# A nanobody interface with a Bacillus DUF370 domain-containing protein

## The starting design

The starting design is a 125-residue nanobody (VHH) that lies across a helical region and an adjacent strand of a DUF370 domain-containing protein from Bacillus.

Target sequence: MFIHLGENVVVPIREIVAILDGQLFYSSTIVQEFIDGQSKTKEIIEISTTMKTIIVTLNQIYFSPLASVTLKRRSTQLFETGQINLENEQ

Starting binder sequence: EVQLVESGGGVVQPGGSLRLSCAASGFSLSDSWTYWYRQAAGIERELIAYILSGGIITYVDSVKGRFTISRDNSENTMYLQMNSLRAEDTGLYYCARRARVRTPSGVYRISPRHWGQGTLVTVSS

All structures and binding changes reported here are computational predictions, not experimental observations. Numbering is sequential along each chain, not by an antibody scheme, and residues belong to the binder unless labelled as the target's.

CDR3 pairs with the target strand, the backbones of Y108 and I110 hydrogen bonding to those of target E46 and I44. R100, R109 and R113 form salt bridges with target E46, E43 and D36, respectively. In CDR1, W33 rests against target I44 and F63, while CDR2 covers target F25, Y26 and Q32. Each variant is built from, and compared with, the best design so far, called the reference.

## CDR3 and the acidic surface

R100N is predicted to reduce target engagement greatly relative to the reference. R100 forms a salt bridge with target E46, and with asparagine in its place the binder cannot be positioned reliably. The shorter, neutral amide probably cannot replace the charge pairing, and R100 is kept.

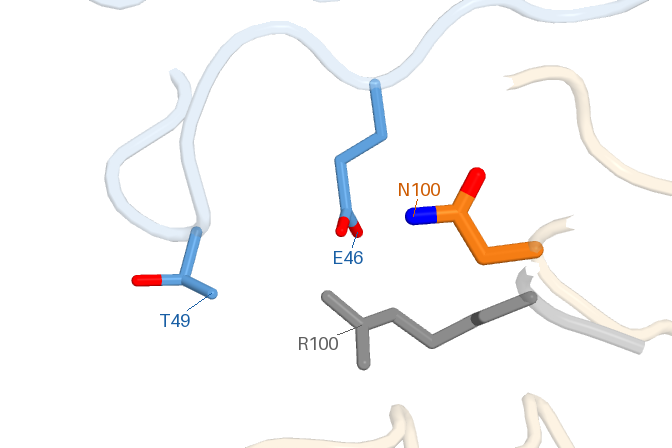
R100N laid onto the earlier design's pose, with the old side chain in gray, the new one in orange, and target E46 and T49 in blue. In every panel, a dashed line is a polar contact in that particular model; only those that persist from model to model count as bonds in the text.

It would seem that P112G leaves predicted affinity for the target higher. Neither residue makes a lasting target contact, but new packing appears elsewhere: Y37 against target D36, T58 against target Q32 and V60 against target T29. Exchanging rigid proline for flexible glycine may let CDR3 adjust so that the binder settles against the helical region. This variant becomes the reference.

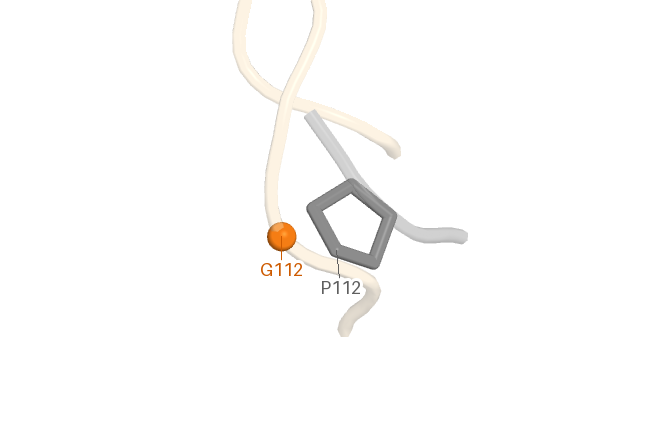
P112G, with no target residue close enough to be drawn.

## CDR1

The modelled affinity conferred by T34S roughly equals that of the reference. The mutation removes a methyl group and keeps the hydroxyl, at a position where neither side chain steadily engages the target. The reference is unchanged.

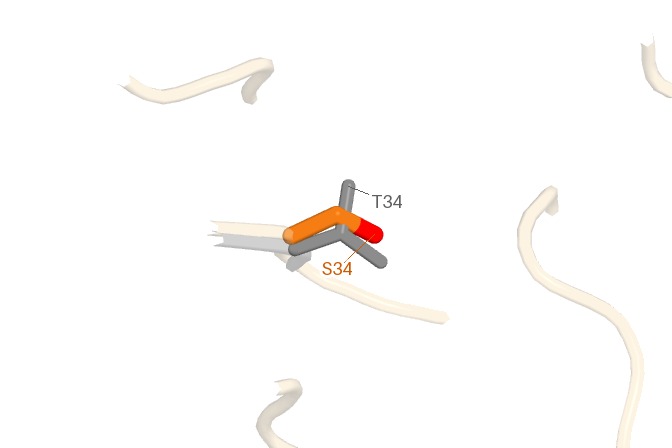
T34S, with no target residue close enough to be drawn.

For L29I, the computed verdict is that binding holds about steady. Both residues stay out of the interface, and their equal size and similar hydrophobicity probably make them interchangeable here. L29 is retained.

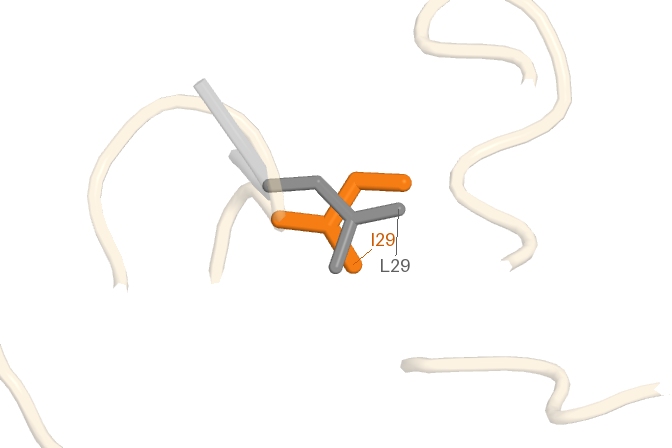
L29I, with no target residue close enough to be drawn.

## Along the target strand

The predicted effect of R98H on binding is about neutral. R98 hydrogen bonds to target S39 and the backbone of target K42, whereas histidine only grazes target S39. Elsewhere, W33 gains packing with target E46 and M51, and Y50 gains a hydrogen bond to the backbone of target F25. Packing is lost between T58 and target Q32 and between R109 and target I45. These changes may offset one another, and the mutation is not adopted.

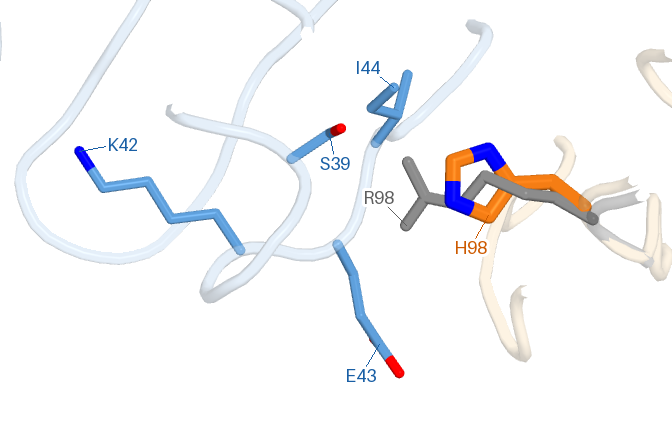
R98H beside target S39, K42, E43 and I44.

With I110W, modelled target engagement falls far below that of the reference. I110 pairs its backbone with target I44 and fits its side chain against target I44 and E46, while the variant has no dependable binding pose. The indole ring is probably too large to fit without disturbing the strand pairing, so I110 stays.

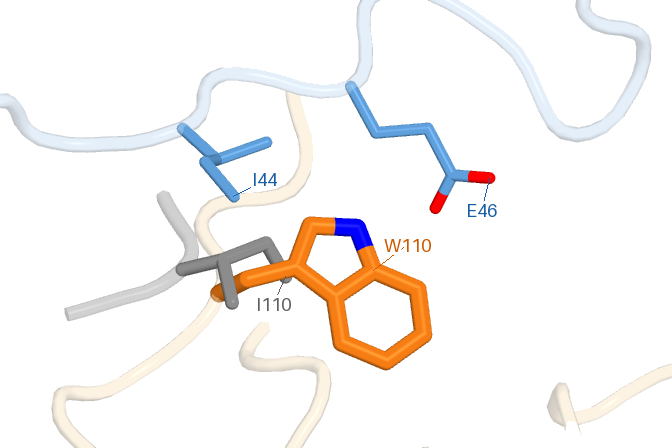
I110W beside target I44 and E46.

R98A appears to leave predicted affinity higher. Alanine gives up the hydrogen bonds to target S39 and the target K42 backbone and makes no stable contact of its own, so the contacts do not explain the gain. One possibility is that a large polar side chain here carries a crowding or desolvation cost, which histidine would retain and alanine would relieve. R98A joins P112G in the reference.

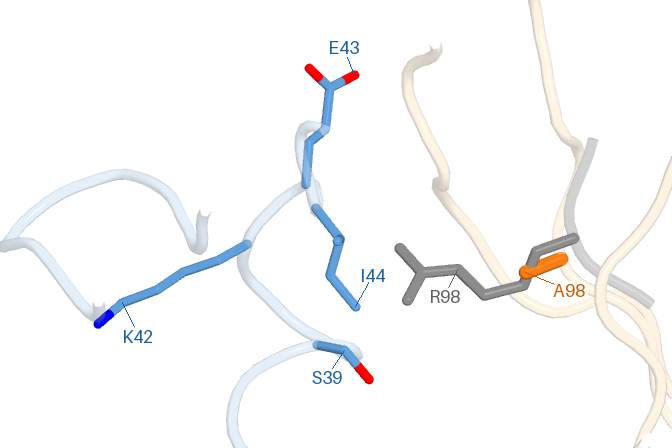
R98A beside target S39, K42, E43 and I44.

The affinity expected from S53N is close to that of the reference. In CDR2, the serine hydrogen bond to target E46 gives way to a marginal asparagine contact. That bond seems dispensable, perhaps because R100 and Y108 also engage the same glutamate. S53 is kept.

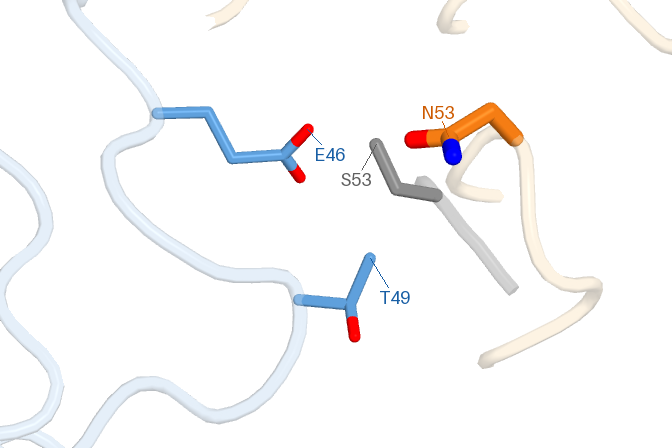
S53N beside target E46 and T49.

For R100K, the prediction is essentially unchanged binding. Lysine preserves the salt bridge with target E46. Set against the large loss with asparagine, this suggests that the position needs a long, positively charged side chain, though not specifically arginine. The reference keeps R100.

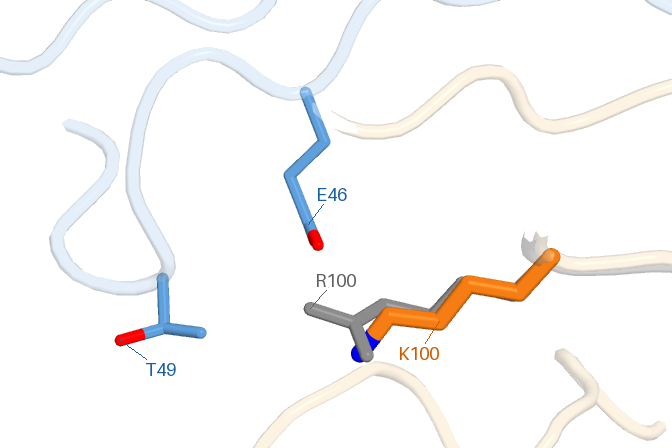
R100K beside target E46 and T49.

The computed effect of Y108Q/R109Y/R113Y on binding is strongly detrimental. In the reference, the Y108 backbone pairs with target E46, R109 lies against target I45 and forms a salt bridge with target E43, and R113 bonds to target D36 and S39. No reliable pose emerges for the variant, which is set aside. Removing positive charges that face acidic residues is a plausible cause, but no single mutation is isolated.

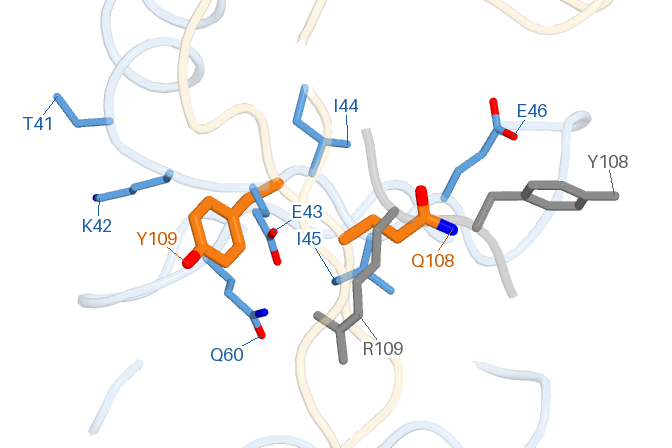
Y108Q and R109Y laid onto the earlier design's pose, beside target residues including E43, I44, I45 and E46.

## CDR2 and the helical face

Y50G/Y59F/R109G is predicted to weaken target engagement sharply. In the reference, Y50 lies against target F25 and hydrogen bonds to the backbone of target Q32, the Y59 backbone also bonds to target Q32, and R109 engages target E43 and I45. The variant cannot be placed with confidence and is not adopted. The glycines remove large side chains from both the helical and strand contacts, which may matter more than the conservative Y59F, although the effects cannot be separated.

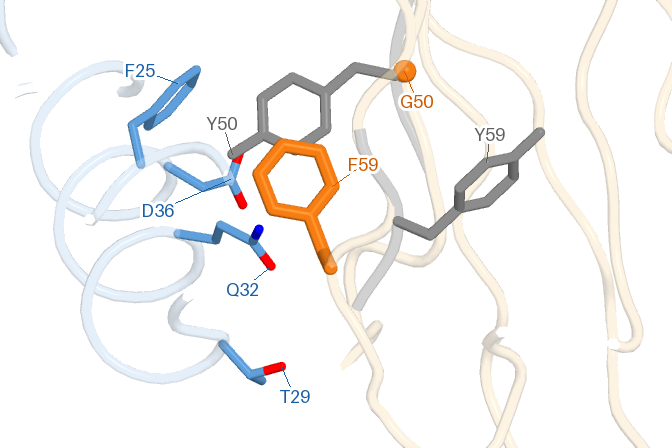
Y59F and Y50G laid onto the earlier design's pose, beside target F25, T29, Q32 and D36.

It would seem that I56Q/T58Y/A98R leaves modelled affinity lower. Q56 keeps the contact with target Y26 and adds a hydrogen bond to the backbone of target T49. Y58 reaches target Y26 as well as Q32, while the restored R98 only brushes target S39 and I44. W33 gains contacts with target E46 and M51, and Y50 with the target F25 backbone, but framework residues Y37 and L47 lose their hold on target D36. That loss may outweigh the additions. The result also fits the earlier preference for A98, without isolating it, and the reference stands.

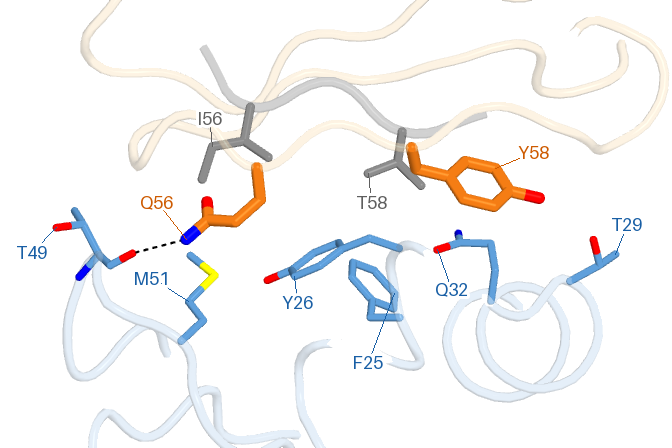
T58Y and I56Q beside target F25, Y26, T29, Q32, T49 and M51.

The predicted affinity conferred by T34S/I57T/A99R exceeds that of the reference. None of these positions holds a steady target contact before or after, although T57 lightly touches target Y26. Elsewhere, W33 gains a hydrogen bond to target E46, and Y50 gains packing with target Q32 and a hydrogen bond to the target D36 backbone. S53 loses its bond to target E46, and T58 its packing with target Q32. The benefit is probably indirect, through loop shape or overall charge. T34S alone is about neutral in an earlier reference, but the gain cannot be assigned to any one mutation, and all three are carried forward.

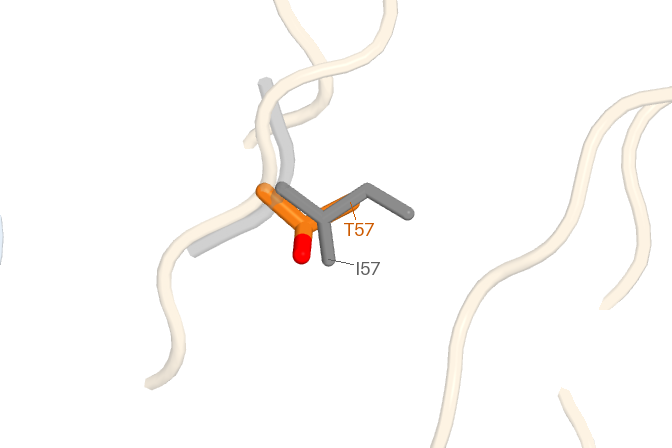
I57T, with no target residue close enough to be drawn.

The computed verdict on I56R is that binding stays about level. Arginine lies against target Y26 as isoleucine does, plausibly using the aliphatic part of its side chain. The V60 backbone bond to target Q32 and the packing of I110 with target E46 are lost at little apparent cost. I56 is retained.

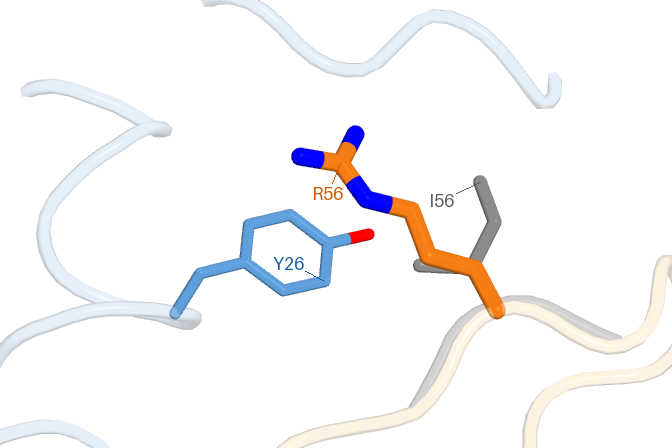
I56R beside target Y26.

The effect of Y35A/T58L/R100T on binding is predicted to be severely unfavorable. In the reference, Y35 only skims target D36 and S39, and R100 pairs with target E46. T58 sits against target F25 and Y26 and hydrogen bonds to target Q32 and the target F25 backbone. The variant yields no trustworthy pose and is dropped. Losing the charge at position 100 could be enough, as R100N suggests, but the missing hydroxyl at 58 and ring at 35 may also contribute.

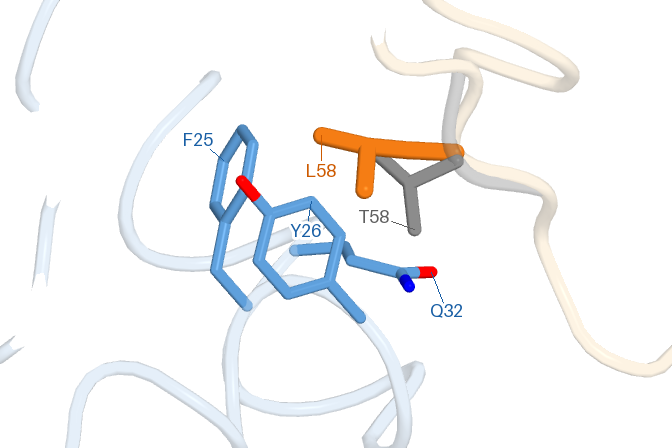
T58L laid onto the earlier design's pose, beside target F25, Y26 and Q32.

## The C-terminal side of CDR3

With I110Q, predicted target engagement is greatly reduced relative to the reference. Isoleucine supplies backbone pairing with target I44 and packing against target I44 and E46, whereas the glutamine variant has no well-defined placement. Together with I110W, this suggests that the site needs a side chain that is both hydrophobic and compact. I110 is kept.

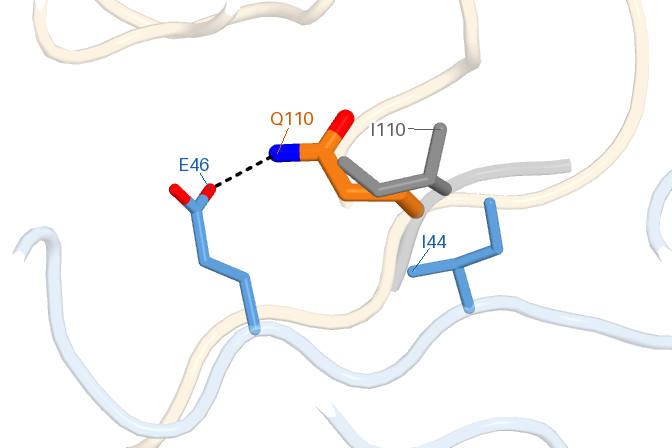
I110Q beside target I44 and E46.

G112S appears to leave computed affinity far lower. In the current reference G112 just reaches target S39, while serine makes no persistent contact. Y50 also loses its packing with target Q32 and its hydrogen bonds to the backbone of target Q32 and D36. Since both proline and serine fare worse than glycine, the loop may need a backbone conformation or a close fit that glycine allows more readily. G112 stays.

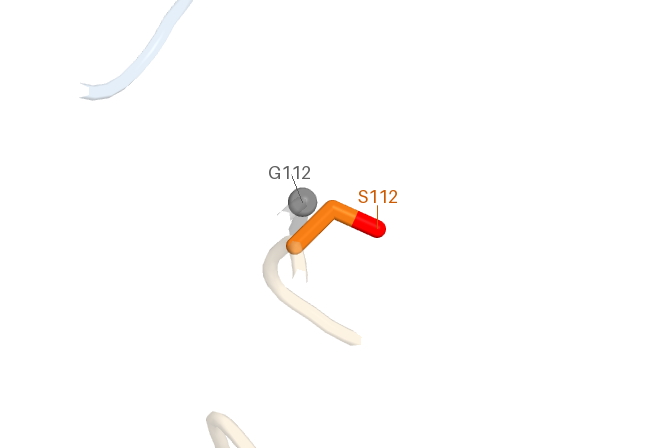
G112S, with no target residue close enough to be drawn.

## The whole interface

The best design overall is T34S/I57T/R98A/A99R/P112G. It is predicted to bind far better than the starting design, and its interface is modelled with confidence.

Final binder sequence: EVQLVESGGGVVQPGGSLRLSCAASGFSLSDSWSYWYRQAAGIERELIAYILSGGITTYVDSVKGRFTISRDNSENTMYLQMNSLRAEDTGLYYCARARRVRTPSGVYRISGRHWGQGTLVTVSS

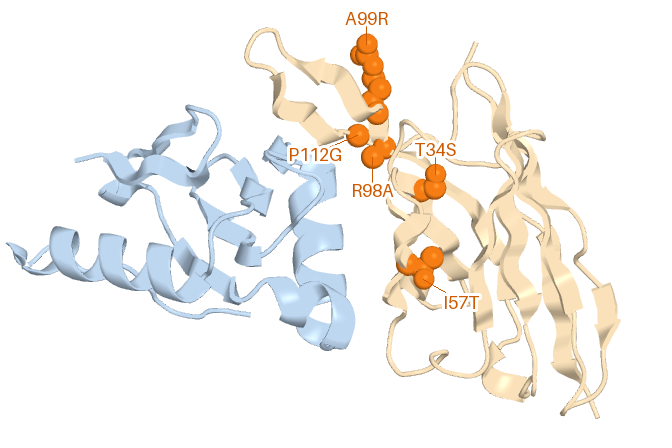
The final complex, with the target in pale blue, the binder in pale orange and the side chains that differ from the start as orange spheres.

None of the mutated residues makes a steady target contact in this design, so the gains probably come from how the other residues are presented. Along the target strand, the predictions favor backbone pairing through Y108 and I110, a compact hydrophobic side chain at 110, and nearby packing from W33 and V107. They also favor a long positive side chain at 100, either arginine or lysine, facing target E46. R109 and R113 complement target E43 and D36, although they are varied only in combinations.

On the helical face, the favored design covers target F25 and Y26 with Y50, L52, I56 and T58. Y50 and T58 also hydrogen bond to target Q32, and framework residues Y37, L47, V60 and D61 extend the interface from target T29 to K40. The predictions favor glycine at 112 and a small side chain at 98, and they tolerate the substitutions tried singly at 29, 34, 53 and 56. They disfavor removing the positive charges that face the acidic residues, placing a bulky or polar side chain at 110, replacing G112, and adding peripheral contacts while losing the framework's hold on target D36.